# Substitutions in a minibinder against Cupin

The target was Cupin: MAGESDERAFGDIANKLLFENERVRIWEMRLEAGTTGPVHKHDCDHVLIQISGDRMAVVPEPDSQSEYKDYMEADVFPGNYFFVEKGGIEAARNVGKEDFHEIVVELKE

The starting minibinder was: QPKRLTREELDAVLERYLARERVLAERMATEPFSPALAAAFRNVVSNVSVKGRAYLRNGPTERTSRSLQRILVRAEAVLDRVEAN

A model of the two together, with the target as the first chain:
């Protein structure tokens, strides 16, 4: 549960919860072109699966425990996936010209 | 556990990978490849690019060196399949 010992208010990691059981939590993430989503904390290792979009950025907080400690951008390719270790505290920013859509699968173990 | 590579050693490994990747990307633009192999190629190229750039900017740690090495093993296996096509 995000924010238990942290005064910063964290948003959800994505927009819509699709499925949850004891092992996984699956989300839908959408972000309009030119906008930045809420700061959120990843308490789980997770898989990102890109559905559509153009270009995305990660805006990390100074205390992020991610292997990515600085702002970075990458192109979106439909069907691409990434395994990401937990610990990131960040916002997603859509720096492209198309709306961004992806599936996030959180791994509870 | 494999020893952490120096920044220079890892940069050289990444440069070698990227040079090979560029050659195969040109082939993919001009020759037919299965959709599955093309998707696998784009996926590993994206992962190496993202992780490699982050590592070079942030400096080496044992964890990031291991992570990138694992990704490179998978990526080179995909490049081998593209090359053999």
């Amino acid at each position: 549960m995000a924010g238990e010992s942290d005064e910063r208010a964290f948003g959800d990691i994505a927009n819509k919860l699709l499925f949850e059981n004891e092992r996984v939590r699956i989300w839908e993430m959408r972000l309009e072109a030119g906008t930045t989503g809420p700061v959120h904390k990843h308490d789980c290792d997770h898989v990102l699966i890109q559905i559509s979009g153009d270009r995305m950025a990660v805006v990390p907080e100074p205390d992020s425990q991610s292997e990515y400690k600085d702002y970075m951008e990458a192109d979106v390719f439909p069907g691409n996936y990434f395994f990401v270790e937990k610990g990131g505290i960040e916002a997603a920013r859509n720096v492209g010209k198309e709306d961004f859509h992806e599936i996030v699968v959180e791994l509870k173990e | 556990q494999p020893k952490r590579l120096t920044r220079e050693e890892l940069d050289a490994v990444l440069e070698r990978y990227l040079a090979r990747e560029r050659v195969l990307a040109e082939r993919m633009a001009t020759e037919p490849f299965s959709p599955a192999l093309a998707a696998a190629f784009r996926n590993v190229v994206s992962n190496v690019s993202v992780k490699g750039r982050a590592y070079l900017r942030n400096g080496p740690t044992e964890r990031t060196s291991r992570s990138l090495q694992r990704i490179l093993v998978r990526a080179e296996a995909v490049l081998d399949r593209v090359e053999a096509n």

Nothing was measured at the bench; all structures and effects on binding were computed predictions.

## N43V

Binder N43, on helix 2, lay against target Y81 and hydrogen-bonded to it and to N80. With valine there, the design underperformed the start in silico and could not be placed reliably on the target. The likely cause was the missing amide, since valine's side chain cannot form hydrogen bonds.

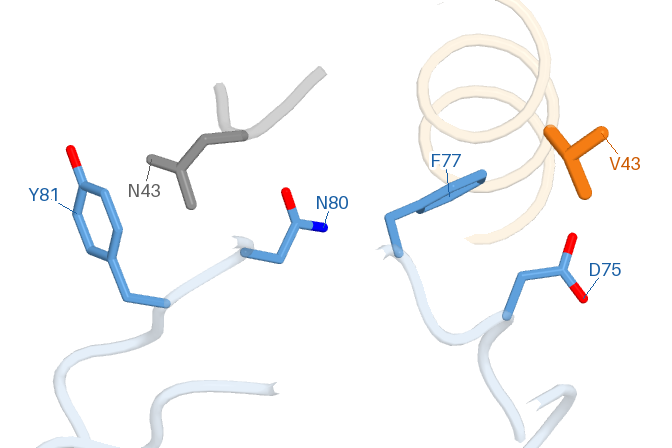
N43V overlaid on the earlier pose, with the old side chain gray, the new one orange, and target D75, F77, N80 and Y81 blue. Throughout, dashed lines are the polar contacts of just the one model drawn; only those that persist from model to model count as bonds in the text.

## R74L

Binder R74, on helix 3, made no lasting contact with the target. The leucine design outperformed the start in silico and became the best design so far. L74 had no regular partner either, but binder R63 gained a hydrogen bond to the backbone of target K86. Leucine suits helices and may have helped settle helix 3.

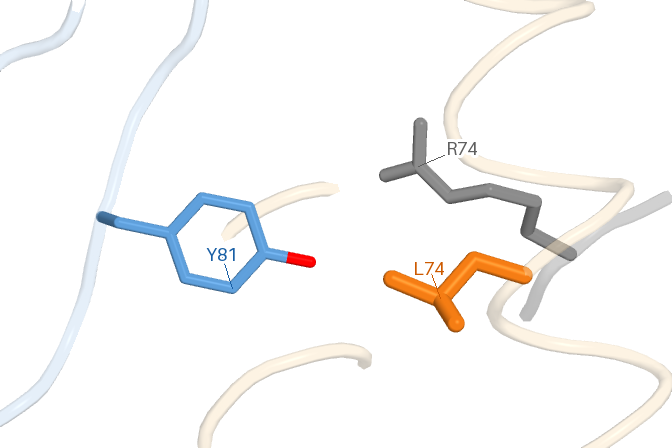
R74L, shown with target Y81.

## R63K

From helix 3, binder R63 formed a salt bridge with target E85, rested against S66 and E67, and hydrogen-bonded to the backbones of Q65 and K86. Lysine underperformed the best design so far by a wide margin in silico, leaving no dependable binding mode. Positive charge alone was apparently insufficient, perhaps because lysine's amine cannot span the partners that arginine's broad guanidinium group can.

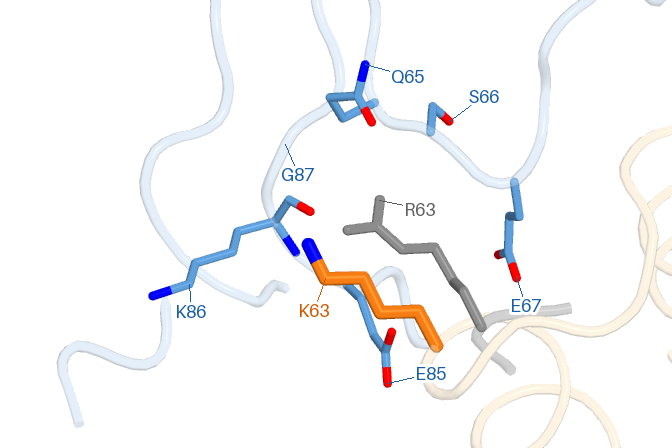
R63K overlaid on the earlier pose, among target Q65, S66, E67, E85 and K86.

## K51R

Binder K51, on helix 2, lay against target E67 in a salt bridge and hydrogen-bonded to Y68 and the backbone of F83. In silico, the arginine design greatly underperformed. Its position on the target was uncertain. The charge was unchanged, so I suspect the larger head group fitted poorly among partners arranged around a compact amine.

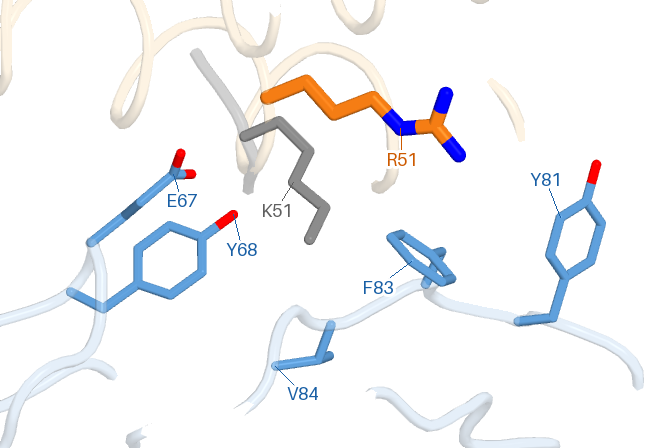
K51R with target E67, Y68, Y81, F83 and V84.

## M28I and R63K

This design paired M28I, at a helix 1 position without persistent target contacts, with R63K, at the arginine linking target Q65, S66 and E67 to E85 and K86. It underperformed heavily in silico and had no convincing placement. R63K alone had done likewise, so M28I offered no evident rescue, and its own effect remained unknown.

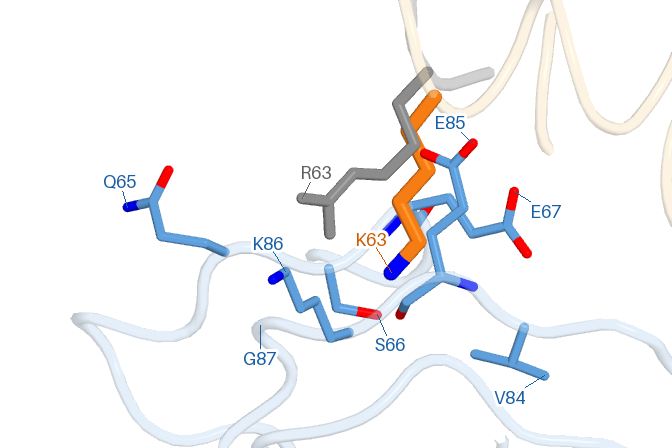
R63K overlaid on the earlier pose, near target Q65, E67, V84, E85 and K86.

## K51R and R70M

Binder K51, the partner of target E67, Y68 and F83, became arginine, while binder R70 on helix 3 became methionine. R70 had touched target F83 and formed a salt bridge with E85. Together the substitutions underperformed severely in silico, and no trustworthy complex emerged. Methionine cannot keep a salt bridge, but K51R alone could have accounted for the result.

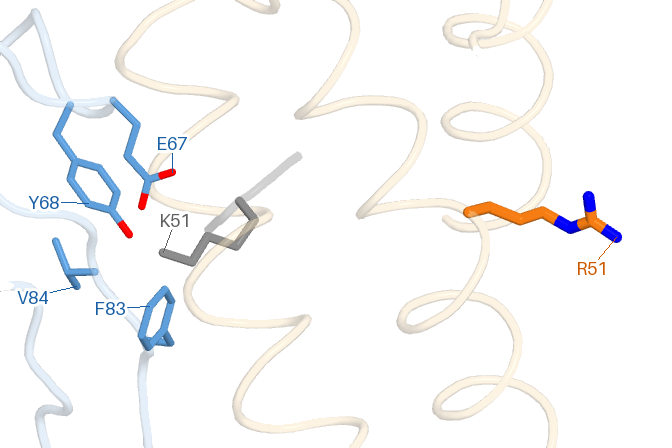
K51R overlaid on the earlier pose, beside target E67, Y68, F83 and V84.

## D11E and V45A

Neither binder D11, on helix 1, nor V45, on helix 2, consistently touched the target. Changing them to glutamate and alanine outperformed the best design so far in silico, and both substitutions were kept alongside R74L. The new residues also stayed out of the interface, although binder K51 now leaned against target Y68. Both favor helices more than those they replaced, a plausible benefit, but neither substitution could be credited separately.

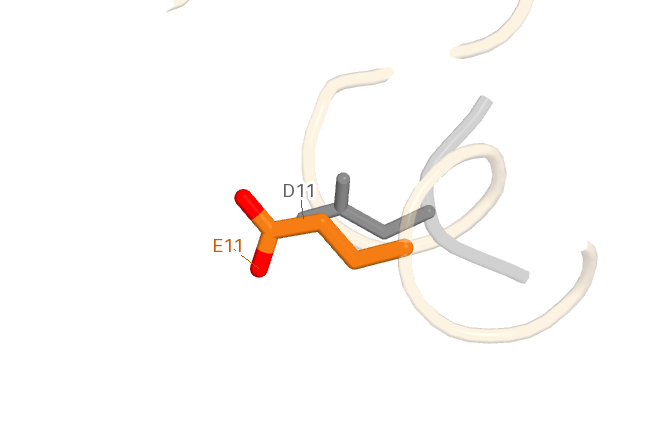
D11E, with no target residue near enough to draw.

## K51E

Glutamate reversed the charge at binder K51, which had paired with target E67 and hydrogen-bonded to Y68 and the F83 backbone. This design strongly underperformed in silico. It gave no reliable docking, probably because a carboxylate would repel E67 and could not donate a hydrogen bond to a backbone carbonyl.

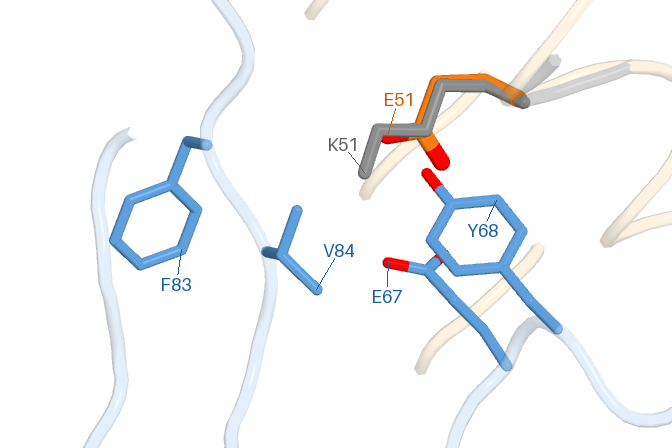
K51E overlaid on the earlier pose, with target E67, Y68, F83 and V84.

## V50Y

Binder V50, on helix 2, sat in a hydrophobic patch formed by target Y68, M72 and F82. Tyrosine there underperformed by a large margin in silico. It touched the same residues, but packing was lost between binder K51 and target Y68, and between binder R53 and target M72. The bulky ring probably crowded its neighbors.

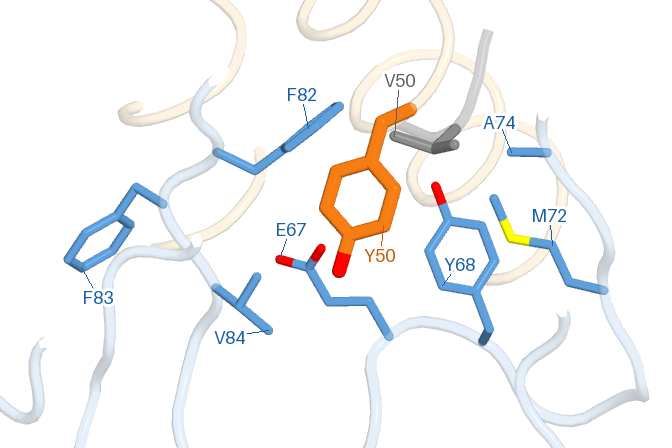
V50Y among target Y68, M72, A74 and F82.

## R63N and T64R

Adjacent helix 3 residues changed together, R63 to asparagine and T64 to arginine. Both had touched target E67, and R63 had also engaged E85 and the Q65 backbone. The pair underperformed in silico. N63 reached target E85 with a hydrogen bond in place of the salt bridge, R64 lay against E67 and bonded to its backbone, and binder K51 lost its packing with target Y68. Losing the charge pair may have mattered, though the substitutions could not be separated.

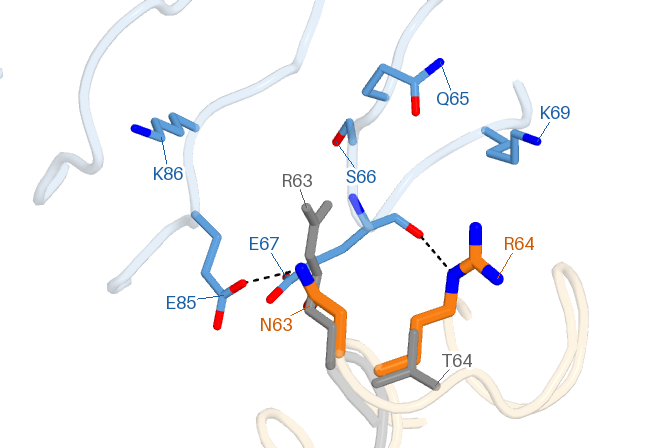
R63N and T64R with target Q65, E67, K69 and E85.

## S46A

Binder S46, on helix 2, hydrogen-bonded to target N80 and rested on F82. Trimming it to alanine gave a design that underperformed in silico. A46 still met F82, but the N80 bond disappeared, as did the contact of binder T64 with target E67. The hydroxyl seemed useful at this polar edge of the hydrophobic patch.

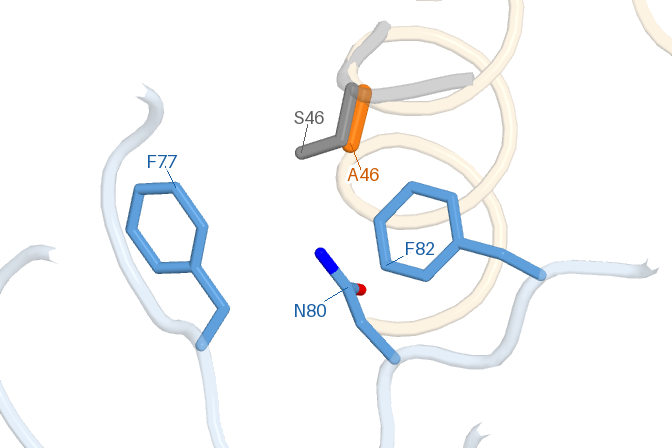
S46A beside target F77, N80 and F82.

## A54R

Binder A54, on helix 2, was tucked against target Y68. The arginine design underperformed drastically in silico, with no well-defined arrangement on the target. A space suited to a methyl group probably could not take a long, charged side chain.

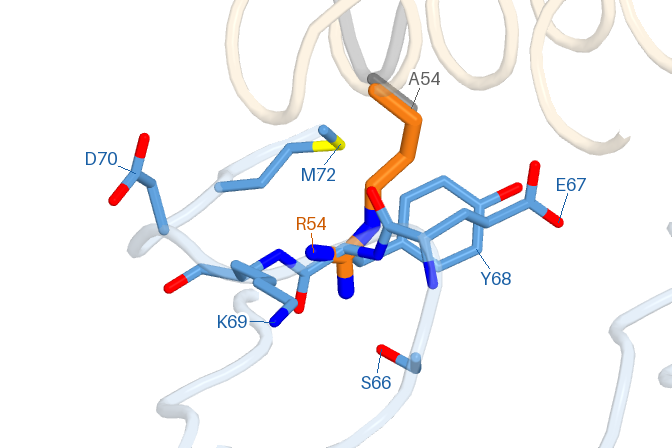
A54R overlaid on the earlier pose, near target Y68, K69, D70 and M72.

## R42M and N58I

On helix 2, binder R42 lay against target F77, while N58 touched K69 and hydrogen-bonded to the E67 backbone. With methionine and isoleucine in their respective places, the design greatly underperformed in silico and could not be docked with confidence. Isoleucine cannot reproduce asparagine's side-chain hydrogen bond, but either substitution might have been responsible.

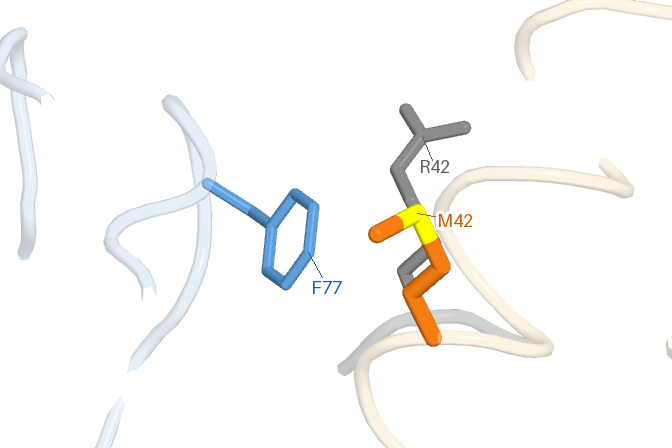
R42M overlaid on the earlier pose, with target F77.

## K51H

Histidine replaced binder K51 amid target E67, Y68 and F83. In silico it underperformed sharply, yielding no credible binding geometry. Histidine is shorter and mostly neutral. Together with the arginine and glutamate results, this suggested that the site needed lysine's combination of reach, positive charge and small tip.

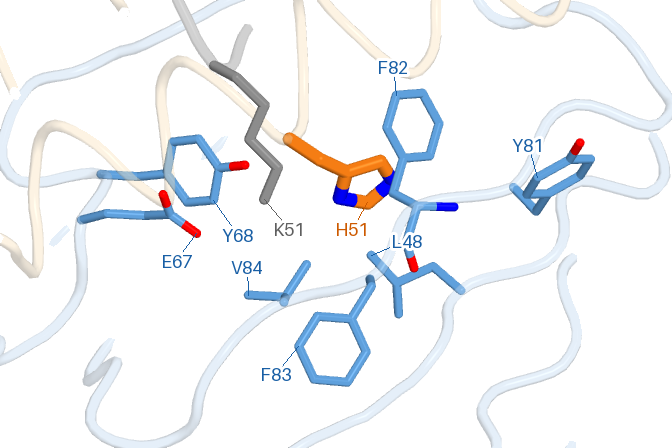
K51H overlaid on the earlier pose, among target E67, Y68, F82 and F83.

## P2S

Binder P2, in the N-terminal loop, had no sustained target contact. The serine design outperformed the best design so far by a wide margin in silico and took its place. S2 remained outside the interface, and binder N43 lost a hydrogen bond to target Y81, so the contacts did not explain the gain.

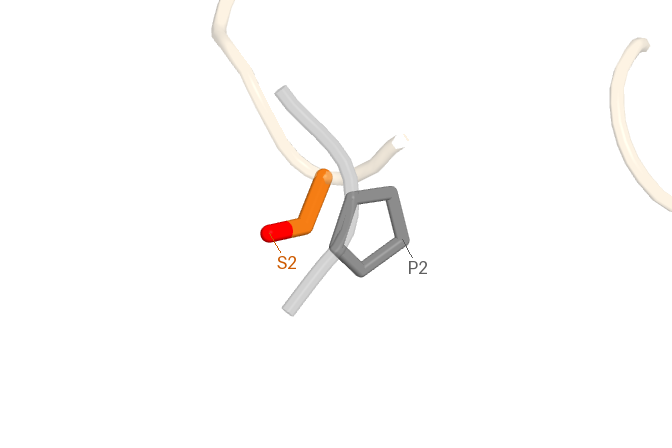
P2S, with no target residue in drawing range.

## N85Q

The binder's C-terminal residue, N85, sat in a loop with no stable target partner. Lengthening it to glutamine underperformed in silico. Q85 found no partner either, while binder V50 gained contact with target Y68 and lost it with F82. How the terminus could cause that shift was unclear.

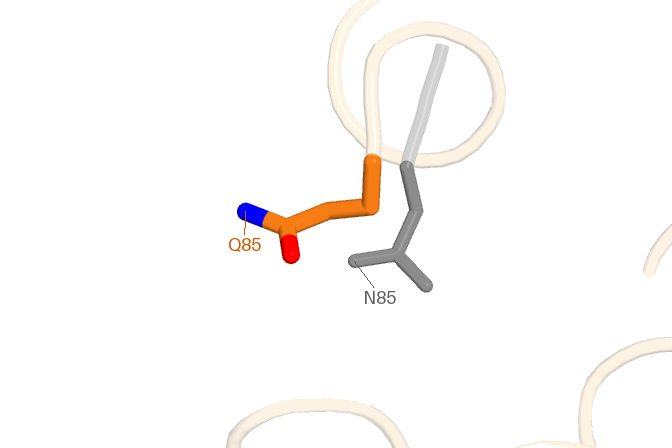
N85Q, with no target residue close enough to show.

## R7Q

Binder R7, on helix 1, did not regularly meet the target. In silico, the glutamine design underperformed heavily. Q7 was likewise unengaged, binder N43 regained its hydrogen bond to target Y81, and binder V50 traded target M72 for Y68. These changes offered no clear explanation, though the arginine may have supported the binder's own fold.

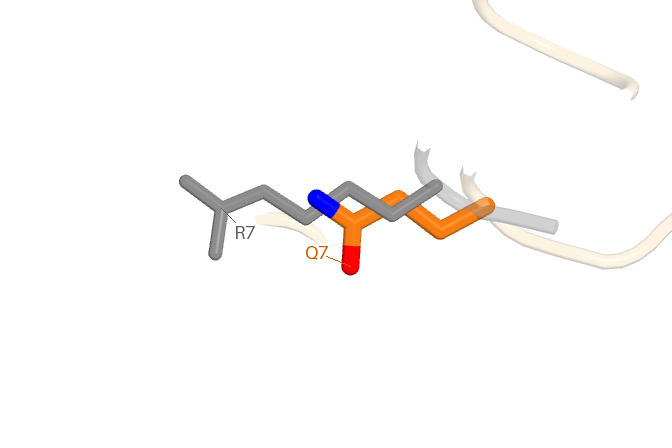
R7Q, with no target residue near enough to appear.

## T64R

Binder T64, on helix 3, rested against target E67. Arginine on its own underperformed by a large margin in silico. R64 sat near the positive charge of target K69, binder K51 lost its packing with target Y68, and binder R70 lost its salt bridge to target E85. Repulsion was a plausible cause. The same arginine had reached E67 when paired with R63N, so its placement probably depended on the surrounding sequence.

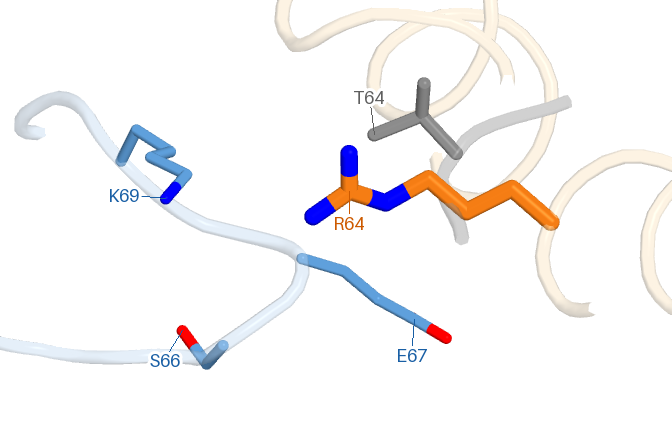
T64R with target S66, E67 and K69.

## The design carrying P2S, D11E, V45A and R74L

The best design overall was: QSKRLTREELEAVLERYLARERVLAERMATEPFSPALAAAFRNVASNVSVKGRAYLRNGPTERTSRSLQRILVLAEAVLDRVEAN

It far outperformed the start in silico, and its interface was predicted with confidence. None of its substitutions made a steady target contact, whereas every design that altered a contacting residue underperformed.

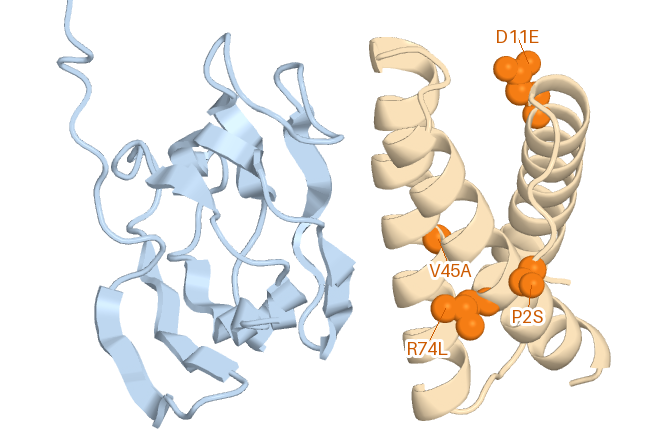
The final complex, with the target pale blue, the binder pale orange, and side chains differing from the start as orange spheres.

## What this target wanted from a binder

The predictions favored a helix 2 that met the target's hydrophobic patch with compact side chains: valine at 50 against target M72 and F82, and alanine at 54 against Y68. Beside these they favored hydrogen-bonding groups, asparagine at 43 for the target Y81 backbone and serine at 46 for N80. Position 51 called for lysine, joining target E67, Y68 and the F83 backbone. Binder R42, N47, R53, R57 and N58 completed this face but were never varied individually.

On helix 3, the predictions favored arginine at 63, which paired with target E85 as binder R66 and R70 also did, and the small, neutral threonine at 64 against target E67.

They argued against bulk at 50 or 54, removing the polar groups at 43 or 46, added positive charge near target K69, and even swapping lysine and arginine at 51 or 63. The predicted gains came from outside the contact surface, although R7Q and N85Q showed that substitutions there could also be costly.